Side-chain swaps in an antibody against ApaG

The starting design was an antibody Fv, a paired heavy and light variable domain, modelled against a face of the ApaG protein from Pseudomonadota built mostly of strands. Every structure and every change in binding described here is a computer prediction, with no experimental observation behind it.

Target sequence: MDSFTTKTYSEITHAIRVSATPFFIDEESSHEQSQYLWAYQIRIENLSPHEVQLKRRHWEILDAYGHKQLIDGDGIIGQQPTIKPGDAIEYTSSAPLPTPSGVMQGYYVMVSNTGEELEVTIPAFSLDSPYQARIIN

Starting design: VH: QVQLQQWGAGLLKPSETLSLTCGVYGESISDSDWSWVRQPPGKRLEWIGEISHSGSTDYHPSLKSRVTISLDMSKNQFSLNLTSVTAADTAVYFCARAVPELAYALDPWGQGTLVTVSS VL: DIQMTQSPSFVSASVGDRVTITCRASQGVGGFLAWYQQKPGKAPKLVIYAAKILQSGVPSRFSGSGSGTEFTLTISSLQPEDFATYYCQHTQPPRSFGQGTKLEIK

This is the structural model for those sequences.
């Protein structure tokens, strides 16, 4: 049915696995208004022996015109969760764009229970939609 | 985490200017868009307007001639001025944050300020 | 200006009931639709954003669905703390709210 498959992107940094799964919110009126919306699910799994707390987030969002939006803020939308060794958290968020495609990437800043500050990579992931331009070879 | 606290005078006479301030704690005011919403007693929520992180404003057409929303970057605050008030402006006024990560839904909200315009 | 119309205006229901509230937009709003819960004397609280995404900290008995012009908020098993007024909102300026649905617990 869908012309593109749900894809999960993943990366491990400092024994913390970050996975991102984007979903286009398909809406005819979105294309008519050039206002596109994705949901994305993030899973953060602590594979380390130390408890970590998510302190800050940094996102880069690149649209199809090459315009970059930066998001830099405390926690994940008002929360600074703690993740015990072997545990994971999941959250869903959204990304509006003026273009039918784009790319997101970034990192979290976490602090371990040892006091060490960790920069944990968010894997780059594409925001795809049925309205985006395609290159055919 | 992000918290909004609001203040300002709650009792006005007709023709005065309503002035409310919303303080932002736990986030730089440059990171989000900021909205004002009001609720007349027993009635629905009414959007007044908002100011983007870059200082660009957007006001409800019915209030545009009387409303000004401003940022104060040095104090991490934003404000609402509504001129020439009448009894119809009696409402609870709320400030709120808008972010693209929530598809521009409003979260969090300030605690609300009842503004009464005497008749 | 996009007008949002909610139905019903009032619901009287028992704990454990499934409750559905509908919101209709005068023109398409894409997925830019939110639901708020408001208790007397309090600020609204975000429940659902992007039409169907549950806000962090909101119980899983709440769900949102719909697209374009017609949207629903469902509470699958009503609890005493769900007594409130619920508003839908188009989340792009100029923002507009539905008139509200007051949910009363029998």
């Amino acid at each position: 049915m869908d012309s593109f498959t749900t894809k999960t992107y993943s990366e491990i940094t400092h024994a913390i696995r970050v996975s991102a799964t984007p979903f286009f919110i398909d809406e005819e009126s979105s294309h008519e208004q050039s206002q596109y919306l994705w949901a994305y699910q993030i899973r953060i799994e602590n594979l380390s022996p130390h408890e970590v707390q998510l302190k800050r987030r940094h996102w880069e969002i690149l649209d199809a015109y090459g315009h970059k939006q930066l998001i830099d803020g405390d926690g994940i939308i008002g929360q600074q969760p703690t993740i015990k060794p072997g545990d994971a958290i999941e959250y869903t968020s959204s990304a509006p764009l003026p273009t039918p495609s784009g790319v997101m990437q970034g990192y979290y800043v976490m602090v371990s229970n040892t006091g060490e500050e960790l920069e944990v990579t968010i894997p780059a992931f594409s925001l795809d939609s049925p309205y985006q331009a395609r290159i055919i070879n | 985490q992000v918290q909004l606290q609001q203040w300002g005078a709650g009792l006005l006479k007709p023709s005065e200017t309503l002035s409310l301030t919303c303080g932002v704690y736990g986030e730089s005011i440059s990171d989000s868009d900021w909205s004002w919403v009001r609720q007349p007693p027993g009635k629905r929520l009414e959007w007044i307007g908002e100011i983007s992180h870059s200082g660009s404003t957007d006001y409800h057409p019915s209030l545009k001639s009387r409303v000004t929303i401003s940022l104060d970057m040095s104090k991490n605050q934003f404000s609402l001025n509504l001129t020439s008030v009448t009894a119809a402006d009696t409402a609870v006024y709320f400030c709120a944050r808008a972010v693209p990560e929530l598809a521009y839904a409003l979260d969090p909200w300030g605690q609300g300020t009842l503004v009464t315009v005497s008749s | 200006d996009i007008q949002m119309t909610q139905s019903p205006s009032f619901v009287s229901a028992s704990v454990g009931d499934r409750v559905t509230i509908t919101c209709r937009a005068s023109q398409g709003v894409g997925g830019f639709l939110a639901w708020y819960q408001q208790k007397p004397g309090k600020a609204p609280k975000l429940v659902i954003y992007a039409a169907k995404i549950l806000q962090s900290g909101v119980p899983s008995r709440f769900s949102g669905s719909g697209s374009g012009t017609e949207f629903t908020l469902t509470i699958s098993s009503l609890q005493p703390e769900d007594f409130a007024t619920y508003y839908c909102q188009h989340t792009q300026p100029p923002r507009s709210f539905g008139q509200g649905t007051k949910l009363e617990i029998k």

Numbering runs sequentially along each chain, without a standard antibody scheme. Binder residues are labelled heavy or light, and all others belong to the target.

The heavy CDR-H3 loop lay along the target strand containing S93 and S94, with backbone hydrogen bonds from heavy P100, E101 and A103. Heavy E101 also formed a salt bridge with R57, while heavy L102 rested against I77 and heavy Y104 against P96. Alongside, light F32 covered Q35, L37 and P96, and light I53 met A39 and T92. The backbone of CDR-L1 hydrogen-bonded to S29 and Q33 in a target helix.

Each trial was compared with the reference, meaning the best design up to that point.

Trial 1. Swapping E to H at heavy position 101 and Q to V at light position 92 scored far below the reference. The model could not place the variant reliably, so its contacts are unknown. Heavy E101 had paired with R57 while lying against I71 and I77, and light Q92, in CDR-L3, had hydrogen-bonded to Q35. Histidine offers arginine no negative charge, and valine has no side-chain hydrogen-bonding group, so either loss could have mattered. The starting design remained the reference.

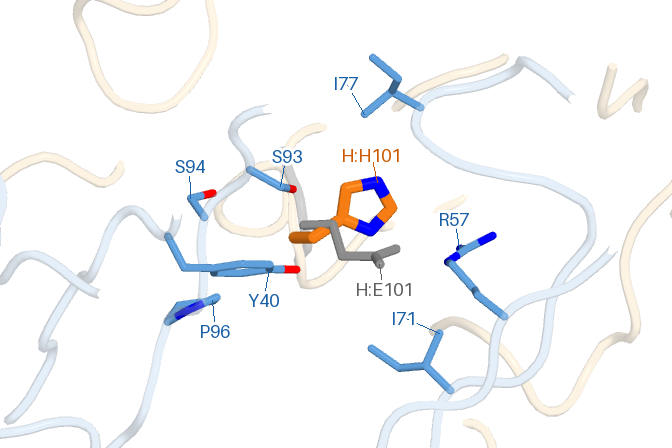
E to H at heavy 101 near target R57, I71, I77 and S94, with the old side chain gray, the new one orange and target residues blue. Each close-up shows one of several predicted models, with close polar atoms joined by dashes; only those that persist from model to model count as bonds in the text.

Trial 2. With G to N at light position 28 and F to A at light position 32, both in CDR-L1, predicted affinity was much lower. No dependable binding geometry emerged. Light G28 had bonded to Q33 through its backbone, which asparagine could in principle also do. Alanine, however, is too small to replace a phenyl ring spanning Q35, L37 and P96. That lost surface is a plausible cause, and neither swap was kept.

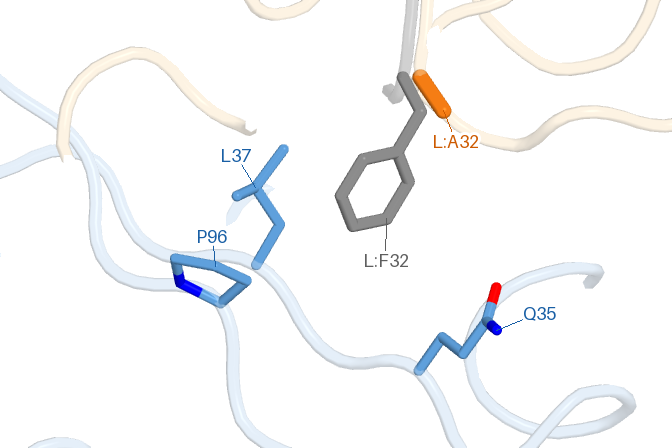
F to A at light 32 near target Q35, L37 and P96, with the variant overlaid on the earlier design's pose.

Trial 3. The pair A to S at heavy position 103 and A to L at light position 50 was computed to be strongly unfavorable. Its placement on the target was uncertain. Heavy A103 had sat against L37 with its backbone bonded to S94, and light A50, in CDR-L2, had only grazed I25 and L37. Serine may have put a hydroxyl in a nonpolar spot, or leucine may have crowded a narrow gap. Both alanines stayed.

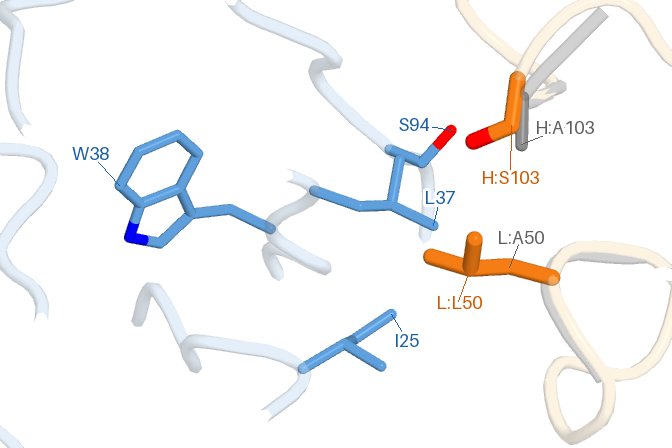
A to S at heavy 103 and A to L at light 50 near target I25, L37 and S94, overlaid on the earlier design's pose.

Trial 4. After D to E at heavy position 31 and P to K at heavy position 100, the modelled interaction got stronger. Heavy D31, in CDR-H1, had hardly reached D72 and G73. Glutamate, one carbon longer, formed a salt bridge with R56, lay against G73 and hydrogen-bonded to the D74 backbone, though it also came near the negative charge of D74. Heavy K100 kept the contact with P96 and exchanged proline's backbone bond to S94 for a hydrogen bond to Q69. Added reach may have helped at either position, and both swaps entered the new reference.

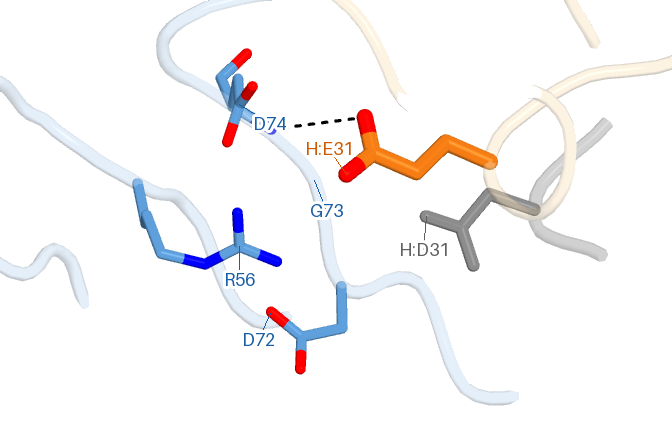
D to E at heavy 31 near target R56, D72, G73 and D74.

Trial 5. This variant combined E to Q at heavy position 31, R to Q at heavy position 97, G to A at light position 31 and F to L at light position 32, and it scored far below the reference. The prediction settled on no trustworthy arrangement. Glutamine removed the charge that heavy E31 had offered R56, and leucine took away the flat ring of light F32. Heavy R97 had only brushed I77, and light G31 had been similarly slight against E27 and L37. The blame could not be divided, and all the swaps were dropped.

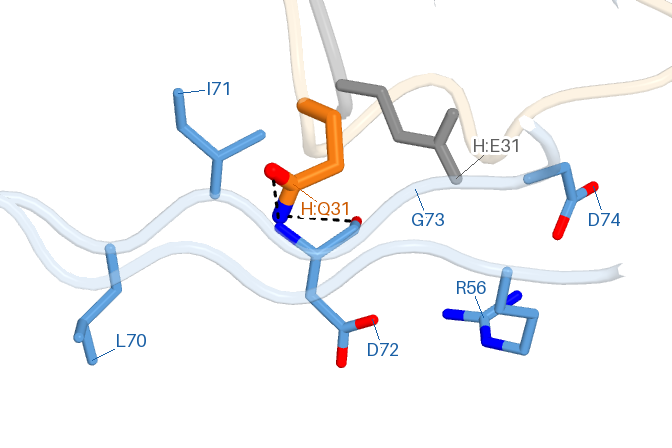
E to Q at heavy 31 near target R56, D72, G73 and D74.

Trial 6. Changing R to V at heavy position 97 and E to L at heavy position 101 made the modelled interaction much weaker. The model could not say with confidence how this variant sat. Leucine might suit I71 and I77, but it cannot form a salt bridge with R57. Together with trial 1, this suggested a need for the acid at heavy 101, although heavy R97 might also have been supporting the shape of CDR-H3. The reference was unchanged.

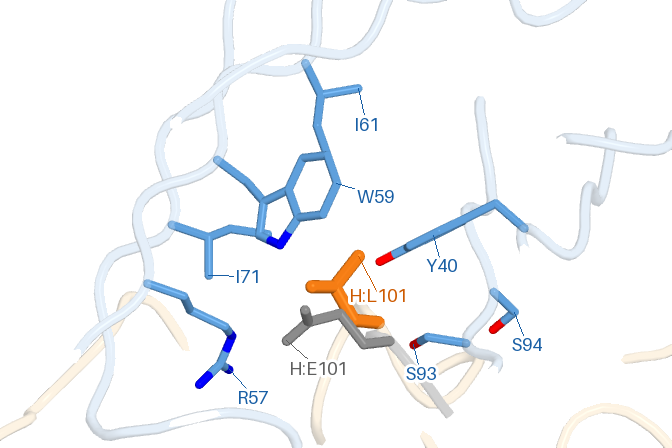
E to L at heavy 101 near target R57, W59, I71 and S94.

Trial 7. For L to F at heavy position 102, A to N at heavy position 103, G to T at light position 28 and I to S at light position 53, predicted affinity was far lower. The structure was too uncertain to read. The swaps added bulk beside I77, put polar groups where nonpolar ones had met L37, A39 and T92, and replaced a flexible glycine near Q33 with a branched residue. Any of these could have spoiled the fit, and none was carried forward.

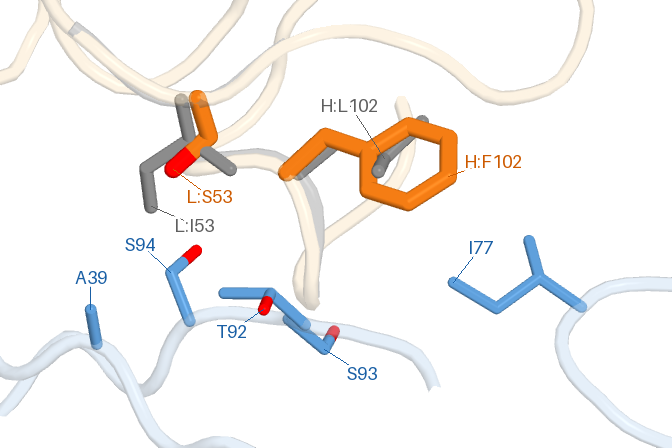
I to S at light 53 and L to F at heavy 102 near target A39, I77 and T92, overlaid on the earlier design's pose.

Trial 8. Together, F to Y at light position 32 and A to I at light position 50 were computed to be unfavorable. Light Y32 kept L37 but lost Q35 and P96, while light I50 made fuller contact with I25 and S94. Heavy K100 gained a backbone bond to S94, but heavy E31 lost its salt bridge, heavy E101 left I77 and heavy A103 left L37. The extra bulk seemingly shifted the interface, so a local gain came with losses elsewhere. The swaps were discarded.

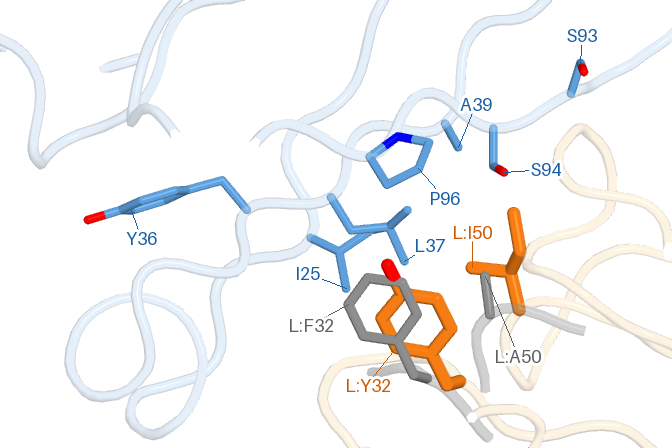
F to Y at light 32 and A to I at light 50 near target I25, L37, S94 and P96.

Trial 9. A design with H to K at heavy position 53, K to F at heavy position 100, L to F at heavy position 106 and V to I at light position 29 scored above the reference. Where lysine had met only Q69 and P96, heavy F100 nestled among I61, Q69, I71, A95 and P96, a largely nonpolar patch well suited to a phenyl ring. Heavy K53, in CDR-H2, now skimmed Q69, L70 and I71, light I29 grazed Q33 as well as S29, and heavy position 106 still had no lasting contact.

Elsewhere, heavy E101 gained a hydrogen bond to W59, and heavy E31 lost its salt bridge but bonded to the D72 backbone. Light S67 settled against E27, while light G68 and light Q92 lost their hydrogen bonds. The new ring was the likeliest source of the gain, though it was not tested alone. This design became the reference.

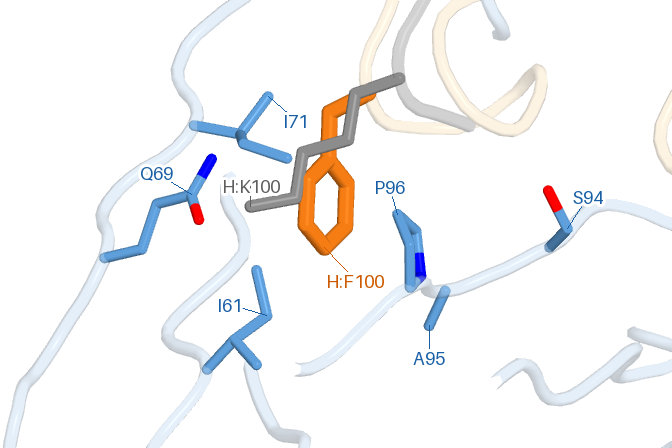
K to F at heavy 100 near target I61, Q69, I71, A95 and P96.

Trial 10. With A to V at heavy position 98 and R to K at light position 95, predicted affinity was higher. Neither position, in CDR-H3 and CDR-L3 respectively, touched the target consistently before or after, so the contacts did not explain the result. An indirect effect on loop shape is possible. Both swaps were carried forward.

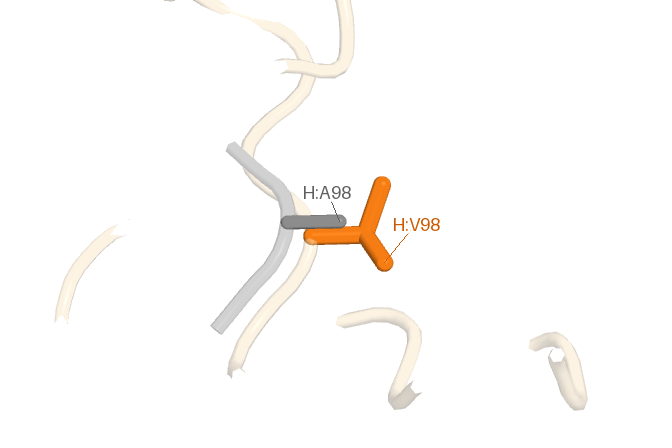
A to V at heavy 98, with no target residue near enough to be drawn.

Trial 11. The swaps K to L at heavy position 53 and I to N at light position 53 were computed to be highly unfavorable. In the reference, heavy K53 now hydrogen-bonded to the L70 backbone, whereas leucine made no lasting contact. Light N53 gave up isoleucine's contact with T92 and only brushed S94. Light G31 and light K52 gained polar links to E28, but heavy E101 lost its close fit against R57 and I71 and a backbone bond to S94. Gains at the edge apparently could not offset a loosened center, and the reference stood.

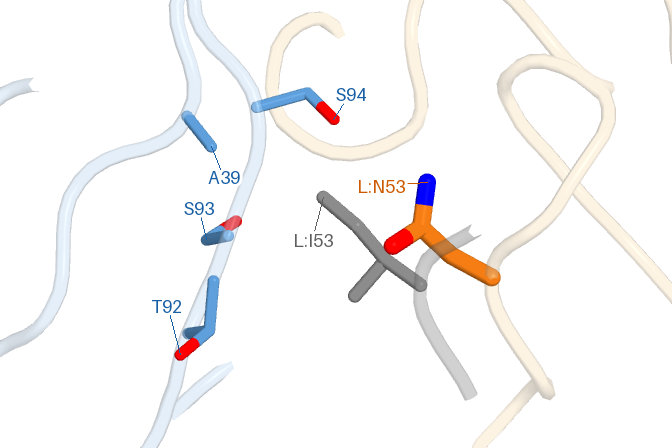
I to N at light 53 near target A39, T92, S93 and S94.

Trial 12. Combining G to T at heavy position 26, F to Y at heavy position 100, L to Q at heavy position 102 and I to F at light position 53 made the modelled interaction weaker. Heavy Y100 kept the ring's contacts and added a hydrogen bond to the P96 backbone. Heavy Q102 still met I77, heavy position 26 still only grazed D74, and light F53 extended to I25 and A39. The light chain also gained polar links to E27 and E28. Against that, heavy K53 lost L70, light G30 lost S29 and light F32 lost Y36, a contact the reference had acquired. The contacts gave no clear explanation, although placing polar groups against nonpolar surface may have carried a cost. None of the swaps was retained.

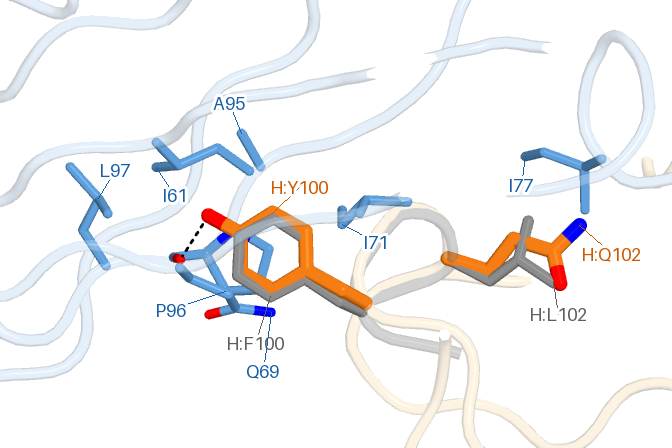
F to Y at heavy 100 and L to Q at heavy 102 near target I61, I71, I77 and P96.

Trial 13. With Y to V at heavy position 104 and F to R at light position 32, the design scored far below the reference. Both aromatic rings had rested against P96, a common way to bind proline. Heavy V104 scarcely reached it. Light R32 kept Q35 and P96 and hydrogen-bonded to the Y36 backbone, but it lost L37, and heavy K53 lost its bond to L70. The new hydrogen bond was probably poor compensation for the rings, and both swaps were rejected.

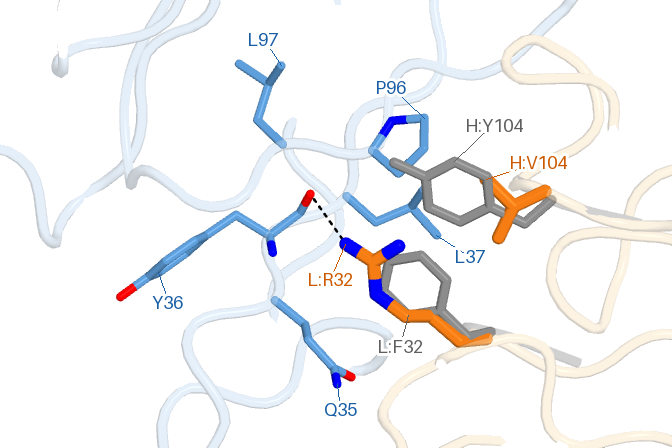
F to R at light 32 and Y to V at heavy 104 near target Q35, Y36, L37 and P96.

Trial 14. Predicted affinity was much lower after G to L at light position 31 and F to V at light position 32. Where glycine had just skimmed L37, light L31 lay against I25, E27 and L37. Light V32, however, kept only a faint touch on Q35, giving up Y36, L37 and P96. Light I53 also left T92, and light Q92 left Q35. Moving bulk one position along the loop did not appear to replace the ring, so the reference was kept.

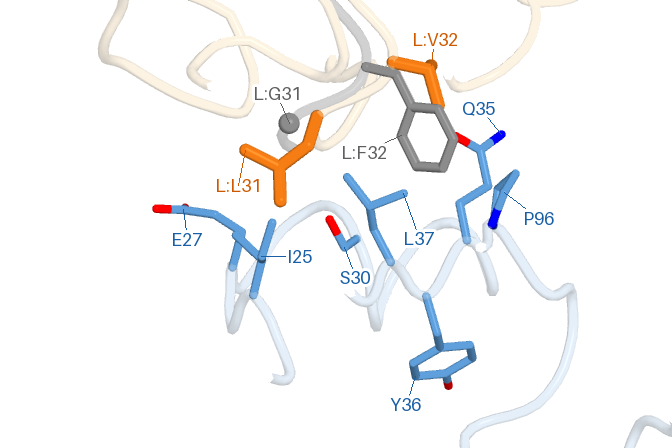
F to V at light 32 and G to L at light 31 near target I25, E27, Q35, L37 and P96.

Trial 15. Pairing F to Y at heavy position 100 with A to Y at light position 50 was computed to be very unfavorable. The model found no convincing way to seat the variant. Tyrosine at heavy 100 had fitted its patch in trial 12, which casts more suspicion on light Y50, a large ring where alanine had lightly touched L37 and S94. Crowding there would also fit trials 3 and 8, though no trial isolated it. Neither swap was adopted.

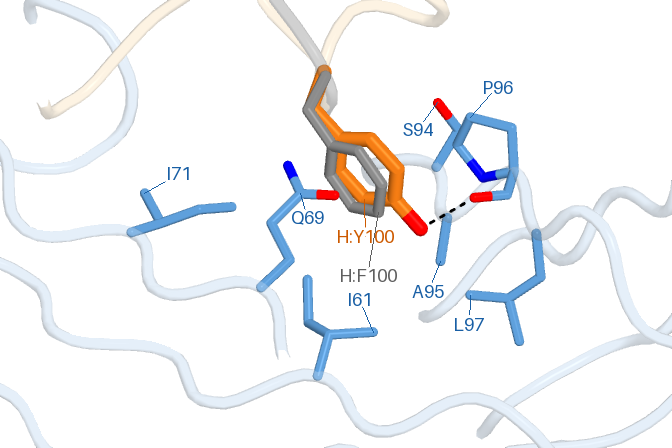
F to Y at heavy 100 near target I61, Q69, I71, A95 and P96.

The best design overall came from trial 10. It carried heavy E31, K53, V98, F100 and F106, with light I29 and K95. It scored far above the start, and its interface was predicted with confidence, with the salt bridge between heavy E31 and R56 present again.

Final design: VH: QVQLQQWGAGLLKPSETLSLTCGVYGESISESDWSWVRQPPGKRLEWIGEISKSGSTDYHPSLKSRVTISLDMSKNQFSLNLTSVTAADTAVYFCARVVFELAYAFDPWGQGTLVTVSS VL: DIQMTQSPSFVSASVGDRVTITCRASQGIGGFLAWYQQKPGKAPKLVIYAAKILQSGVPSRFSGSGSGTEFTLTISSLQPEDFATYYCQHTQPPKSFGQGTKLEIK

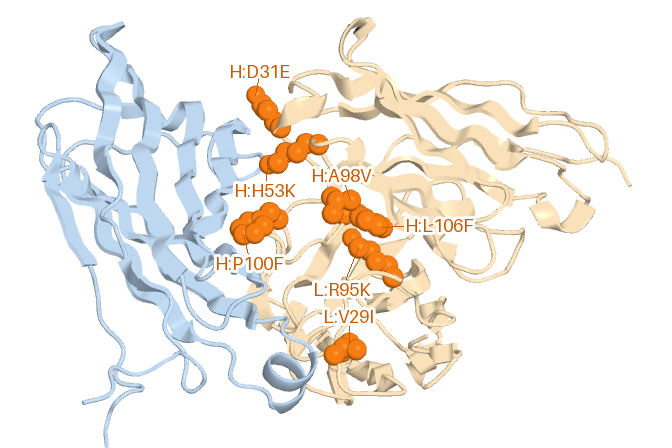
The whole final complex, with the target pale blue, the binder pale orange and side chains that differ from the start as orange spheres.

Because swaps always came in groups, the preferences at single positions are inferences. The predictions favor a CDR-H3 whose backbone bonds to S93 and S94, with glutamate at heavy 101 facing R57 and W59 and phenylalanine at heavy 100 filling the patch around I61, I71 and A95. They favor aromatic cover for P96 from heavy Y104 and light F32, whose every replacement appeared in a lower-scoring design. Around that center, they favor aliphatic side chains at heavy 102 and light 53 for I77 and T92, glutamate at heavy 31 to reach R56, and lysine at heavy 53 for the L70 backbone. They argue against enlarging the alanines at light 50 and heavy 103, removing the acid at heavy 101, or giving up central contacts for new ones at the rim.